Side-chain swaps in a nanobody against ribosomal protein bL27

A phenylalanine on a beta strand was the most distinctive residue of this site on large ribosomal subunit protein bL27, a lone aromatic ring beside loops carrying several lysines. Structures and changes in binding alike came from computer prediction, and nothing was measured at the bench.

Target sequence: MATKKSGGSSCNGRDSAGRRLGIKKNGKVIPGNIIVRQRGTKFHPGRNVGMGKDHTIFAKIEGWVKFRKSVNKKTFIDILPADNIQVSA

Starting nanobody: QLQLVESGGGLVQPGGSLRLSCEASGFTVSEYIMGWYRQAPGKQRELVAFITSRGIIDYADSVKGRFTISRDNAKNTVYLQMNSLRPEDTAIYYCAATREDDPDPKRYWGKGTPVTVSS

Predicted starting complex, target first:
Amino acid sequence: MATKKSGGSSCNGRDSAGRRLGIKKNGKVIPGNIIVRQRGTKFHPGRNVGMGKDHTIFAKIEGWVKFRKSVNKKTFIDILPADNIQVSA
Amino acid sequence: QLQLVESGGGLVQPGGSLRLSCEASGFTVSEYIMGWYRQAPGKQRELVAFITSRGIIDYADSVKGRFTISRDNAKNTVYLQMNSLRPEDTAIYYCAATREDDPDPKRYWGKGTPVTVSS
Repeated sequence: MATKKSGGSSCNGRDSAGRRLGIKKNGKVIPGNIIVRQRGTKFHPGRNVGMGKDHTIFAKIEGWVKFRKSVNKKTFIDILPADNIQVSA
Repeated sequence: QLQLVESGGGLVQPGGSLRLSCEASGFTVSEYIMGWYRQAPGKQRELVAFITSRGIIDYADSVKGRFTISRDNAKNTVYLQMNSLRPEDTAIYYCAATREDDPDPKRYWGKGTPVTVSS
């Protein structure tokens, strides 16, 4: 008897053995932080955000992650700049 | 205990070159986001370049094509090769390290190495 899992997420029916995909950071980031790991371009790089060859979305600056929907249902990721770089002890 | 020690700063004429080094101890540089930042007098500290554990490299627009970040894992050291230096590059240069998987990202800073580009 097959057990159906109710859920509205993407149809990856089994946890992958590889690195966990999806959103890795929400909130404060520094340059180089990974924001999203993905196989395709479910998320797109916006302002102050870069995308690697493997479609990984990463921060180019220090700031705060913001998700933005475009007119074509695409989701972009922007970094809102932080004014000060904190120097920790 | 994490430590970062920068070296290689100095006085250089415009158009000249310098190579900064950042030797790390207490952690492995290839497992961290390693970055170079700089702070000019009266200015806020700004990113110059970074290299991630996965080899992603990026530069501030003002230094692209002139500066190169690199990493020597055997020496646990990160470098910044600075070519075609300009007076605007005058600053204290800081090495920084951050864990990539830290939910609350925190940079560990070196002491800084001063660079002066004098016409």

Numbering runs sequentially along each chain and follows no antibody scheme. Each candidate was made from, and compared with, the best design so far, called the parent.

The first candidate carried I56N and Y108L. Binder Ile56, in CDR2, lay against target Phe58, while Tyr108 in CDR3 had no lasting contact. For this pair, the model expected binding to hold, so the parent stayed. Asn56 still met the ring and Leu108 stayed free. Elsewhere, binder Phe50 reached target Lys60, and binder Asp102 lost its backbone hydrogen bond to target Lys25, changes that may have offset each other.

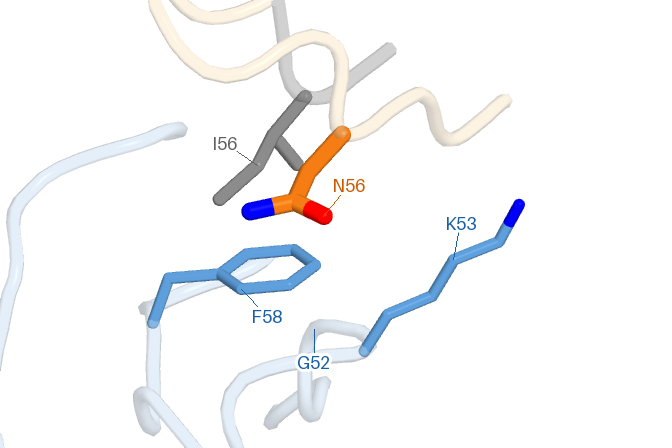
I56N beside target Phe58, with the old side chain gray, the new one orange and target residues blue. Dashes in these pictures mark polar contacts in a single prediction; some don't hold up in repeat predictions, and the text doesn't count them.

Next came F50L and I56L in CDR2. Phe50 had rested on target Pro31, Gly32 and Phe58, sharing that ring with binder Ile56. The variant's predicted affinity was lower than the parent's. It could not be placed reliably, perhaps because leucine lacks the broad, flat face of phenylalanine.

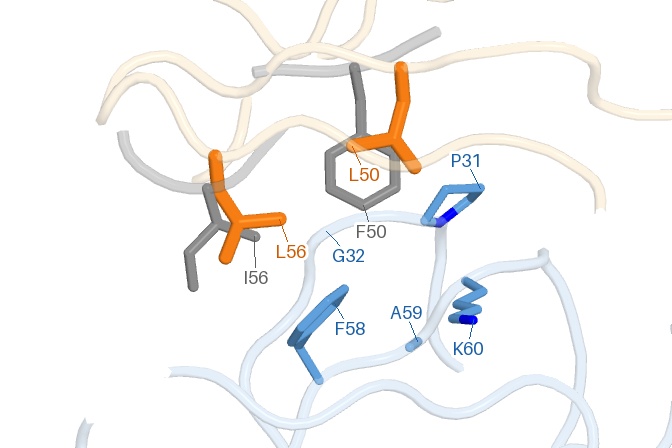
F50L and I56L near target Pro31, Gly32 and Phe58.

F50S and I56F replaced the same residues around target Phe58, moving the binder's ring from one position to the other. Given these swaps, the nanobody was predicted to bind worse. No dependable complex emerged, and a ring at 56 apparently could not stand in for one at 50.

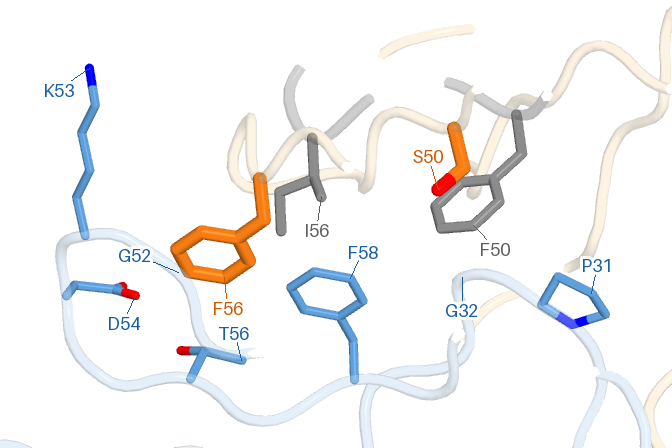
F50S and I56F with target Pro31, Gly32 and Phe58.

F50S was also paired with D104Q, removing the ring over target Pro31 along with a CDR3 aspartate that had no regular partner. Bearing both, the binder was modelled as binding less strongly. Its placement was uncertain, but the lost ring was the likelier cause.

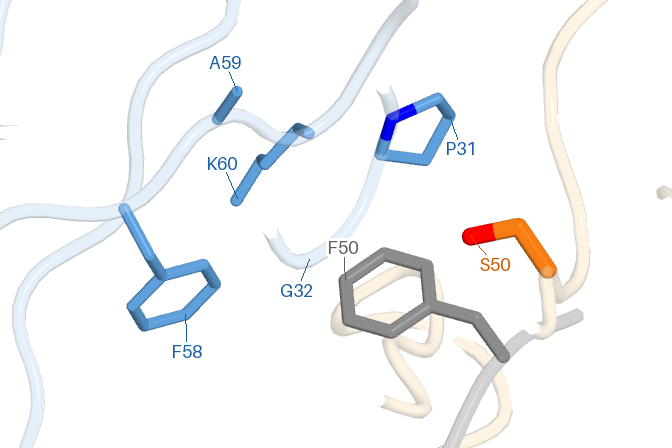
F50S opposite target Pro31, Gly32 and Phe58.

D102W and P105W put tryptophans into CDR3, where the Asp102 backbone had bonded to target Lys25 and Pro105 had leaned on target Lys25 and Ile30. Here the model expected binding to fall. It gave no trustworthy contacts, though so much bulk may have been hard to fit against the target loop.

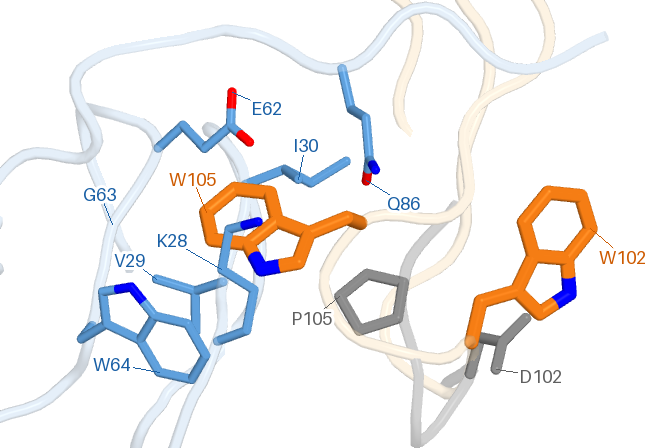
D102W and P105W overlaid on the parent's pose, near target Lys28, Ile30 and Trp64.

Another candidate combined D58I and R107A. Binder Asp58 in CDR2 had only grazed target Lys60, whereas Arg107 in CDR3 lay on target Ile30 and formed a salt bridge with target Glu62. Computed affinity came out below the parent's. The geometry was unresolved, but alanine can supply neither the reach nor the charge of arginine, a plausible cost.

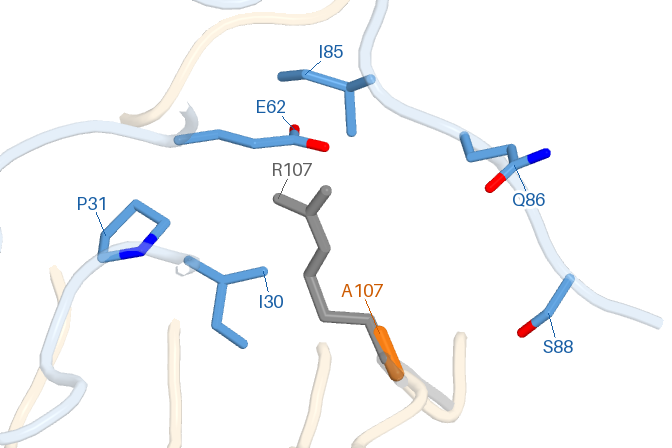
R107A overlaid on the parent's pose, near target Ile30 and Glu62.

F50V and P105S changed both the CDR2 ring over target Pro31 and the CDR3 proline against target Lys25 and Ile30. With these swaps, the binder was expected to bind worse. No convincing arrangement was found, possibly because both loops gave up nonpolar surface.

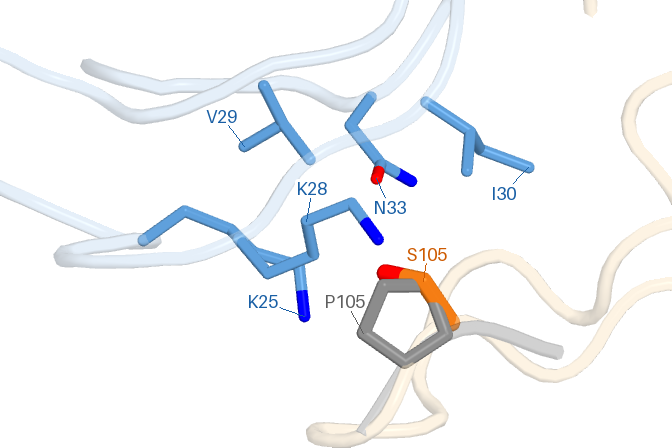
P105S overlaid on the parent's pose, beside target Lys25 and Ile30.

E100D and P105Q both fell in CDR3. Glu100 had just brushed target Asn33, and Pro105 sat against target Lys25 and Ile30. Bearing this pair, the binder was predicted to bind far more strongly, and it became the parent. Asp100 hydrogen-bonded to target Asn33 and the backbone of target Ile34, and its own backbone bonded to target Lys25, a link binder Asp102 lost. Gln105 bonded to the backbone of target Lys28. The shorter acid probably fitted the loop's polar groups better, though the gain could not be assigned to either swap alone.

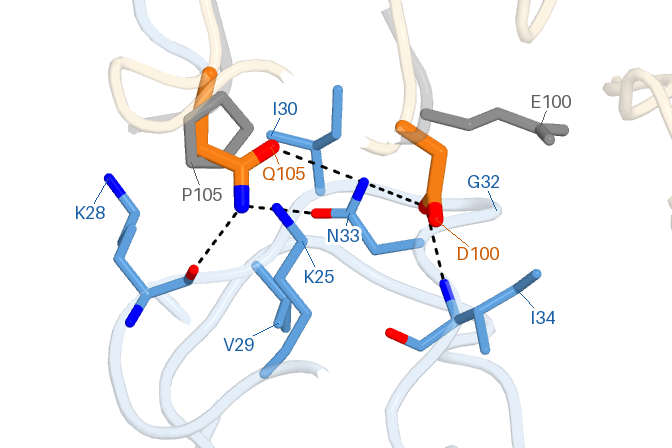
E100D and P105Q among target Lys25, Lys28, Asn33 and Ile34.

On that parent, T52P and I56L altered CDR2, where Thr52 touched target Gly32 and Ile56 touched target Phe58. The model expected binding to fall sharply. It could not settle on a placement. Proline may have distorted the loop, although leucine's different branching could also have mattered.

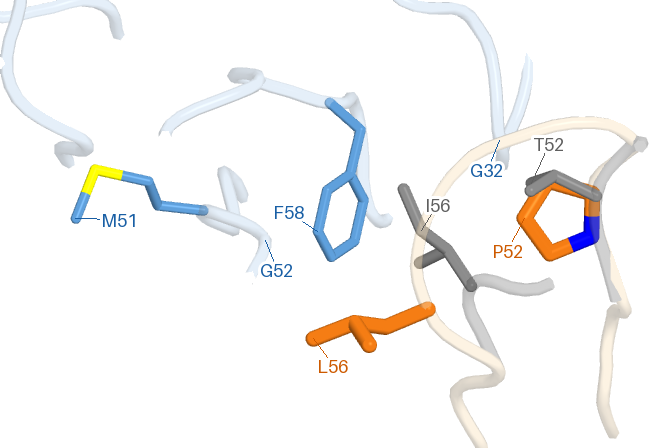
T52P and I56L overlaid on the parent's pose, near target Gly32 and Phe58.

I33T and F50Y followed. Binder Ile33, in CDR1, met target Gly32, as did binder Phe50. Predicted affinity was far lower than the parent's. With no reliable structure to inspect, one guess was that the added hydroxyls suited this close, largely nonpolar contact poorly.

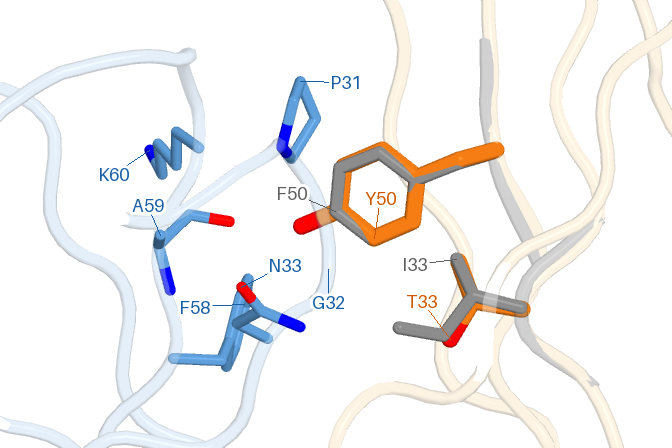
I33T and F50Y overlaid on the parent's pose, around target Pro31, Gly32 and Phe58.

R54T came with Q105L. Binder Arg54, in CDR2, had formed a salt bridge with target Asp54 while sitting near the like charge of target Arg37, and binder Gln105 had bonded to the target's Lys28 backbone. Given both swaps, the nanobody was predicted to bind about as well, and the parent was kept. Thr54 made no lasting contact, Leu105 nestled against target Lys28, Val29 and Ile30, and framework contacts with target Ile85 and Val87 disappeared. New packing may have replaced the hydrogen bond, while removing arginine shed an attraction and a repulsion together.

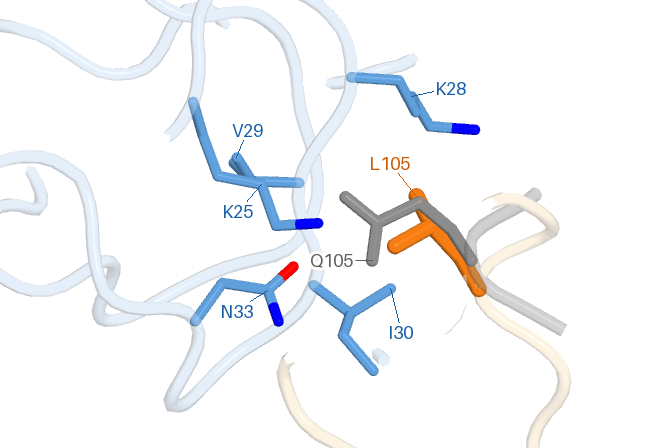
Q105L alongside target Lys28, Val29 and Ile30.

R54Q and Q105E replaced those same partners of target Asp54 and Lys28. Bearing these, the binder was modelled as binding much less strongly. Gln54 lay against target Ile34, Glu105 only skimmed target Ile30 and Asn33, and framework Arg45 left target Val87. A carboxylate can neither donate a hydrogen bond to a backbone carbonyl nor pack like leucine, which may explain the drop.

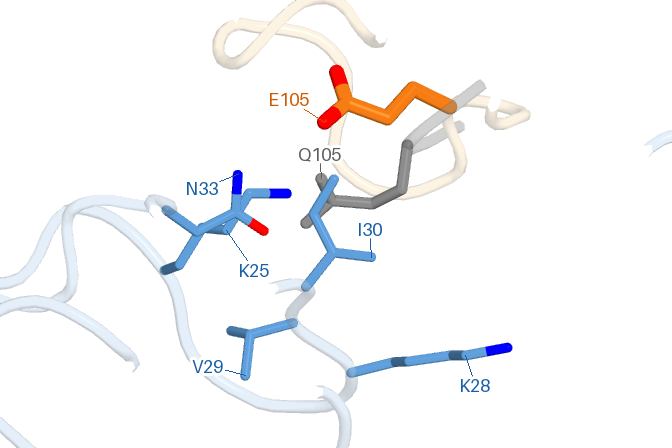
Q105E near target Lys28, Ile30 and Asn33.

I56R and R107G changed the binder's isoleucine on target Phe58 and its arginine on target Ile30 and Glu62. For these swaps, the model expected a steep fall in binding. No credible complex formed. Loss of the salt bridge was again a suspect, along with glycine's flexibility and a new positive charge near target Lys60.

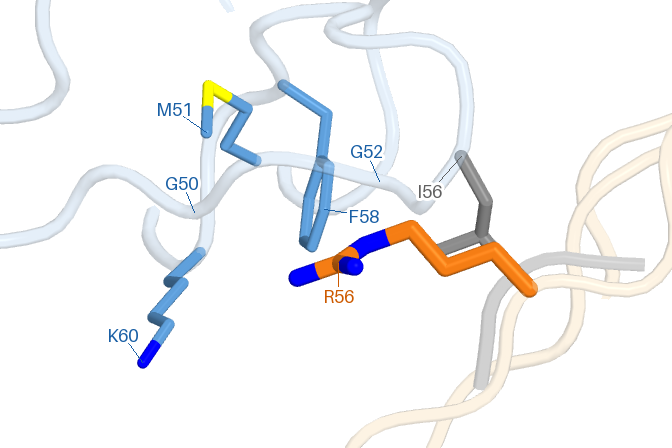
I56R overlaid on the parent's pose, near target Phe58 and Lys60.

I33L and F50T returned to the binder residues that shared target Gly32. Affinity, as computed, was far below the parent's. The binding mode was unclear, but threonine probably covered too little of the surface beneath the old ring.

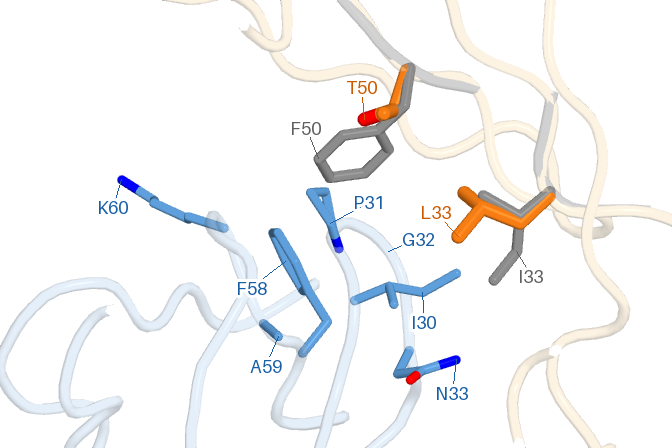
I33L and F50T overlaid on the parent's pose, by target Pro31, Gly32 and Phe58.

F50E and D100M replaced the binder's ring on target Pro31 and its aspartate bonded to target Lys25, Asn33 and Ile34. So altered, the nanobody was expected to bind far worse. It had no well-defined placement, plausibly because a charge now faced a nonpolar patch while a greasy side chain faced polar groups.

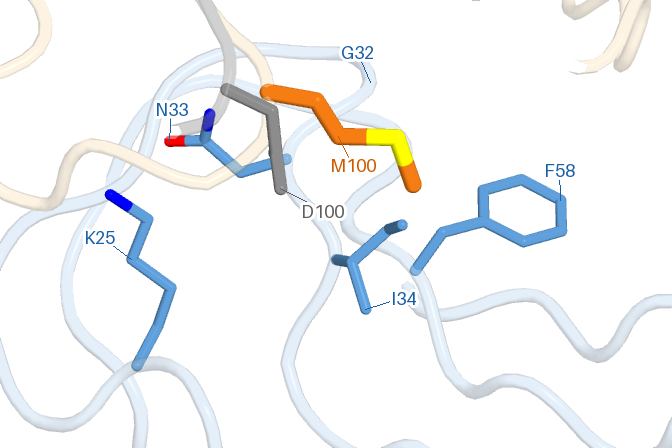
D100M overlaid on the parent's pose, near target Lys25, Asn33 and Ile34.

T98S and Q105N each trimmed a carbon from CDR3, where Thr98 had pressed on target Ile30 and Gln105 had bonded to the target's Lys28 backbone. Bearing them, the binder was predicted to bind more strongly, and it became the parent. Ser98 hardly reached target Ile30, but Asn105 packed there, kept the backbone bond and added a hydrogen bond to target Lys25. Binder Asp102 also regained its backbone bond to that lysine. The smaller pair may have let the loop seat more snugly.

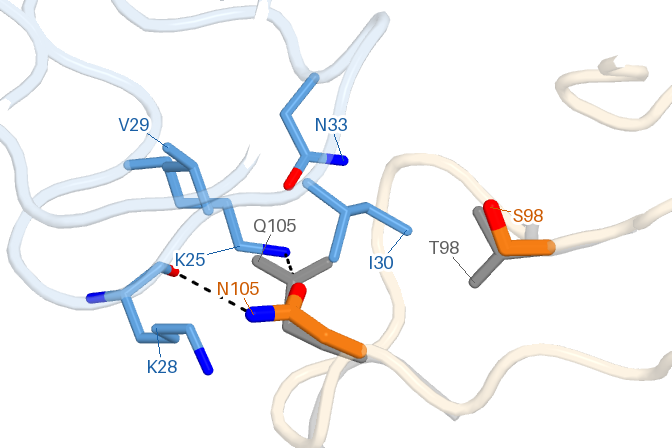
T98S and Q105N with target Lys25, Lys28 and Ile30.

I33N and T52S changed the CDR1 isoleucine and CDR2 threonine that rested on target Gly32. The model expected binding to fall a long way. The binder's new Asn33 hydrogen-bonded to that glycine's backbone, while Ser52 scarcely reached it. Binder Gln44 met target Asn84, and binder Asp58 gained a salt bridge with target Lys60. These additions apparently did not repay the lost packing around the glycine.

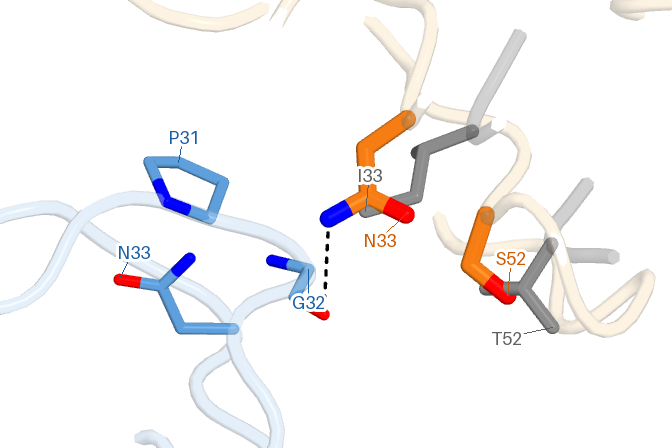
I33N and T52S beside target Pro31, Gly32 and Asn33.

The best design overall was the T98S and Q105N candidate, which differed from the start by T98S, E100D and P105N. It ranked far above the start in predicted binding, with moderate confidence in its modelled interface.

Final sequence: QLQLVESGGGLVQPGGSLRLSCEASGFTVSEYIMGWYRQAPGKQRELVAFITSRGIIDYADSVKGRFTISRDNAKNTVYLQMNSLRPEDTAIYYCAASRDDDPDNKRYWGKGTPVTVSS

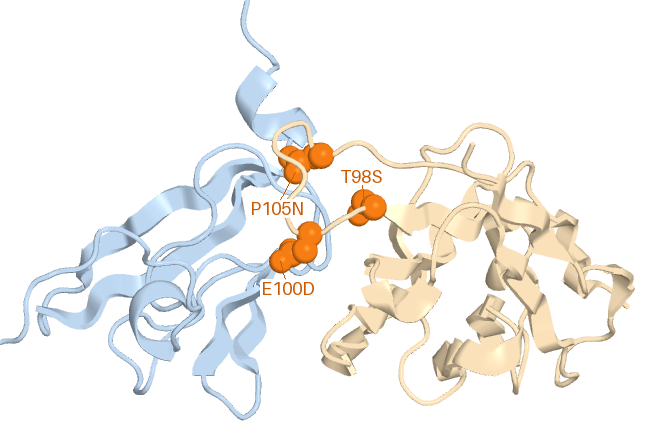
The whole final complex, with the target pale blue, the binder pale orange and side chains that differ from the start as orange spheres.

The predictions favored a binder that covered target Pro31, Gly32 and Phe58 with Phe50, flanked by its Ile33 and Thr52. Every candidate that replaced one of these fared worse, although each carried a second swap. Binder position 56 tolerated asparagine in one pairing, and position 54 tolerated threonine in another.

In CDR3, they favored Asp100 for hydrogen bonds to target Asn33 and Ile34, and Arg107 for its reach across target Ile30 and its charge against target Glu62. A neutral amide suited binder position 105, best as asparagine alongside Ser98, though leucine was tolerated. Designs to avoid, on this paired evidence, were those that lost the ring at 50 or the arginine at 107, put polar groups in place of packing around target Gly32, placed proline at 52, or brought an acid or tryptophan to 105.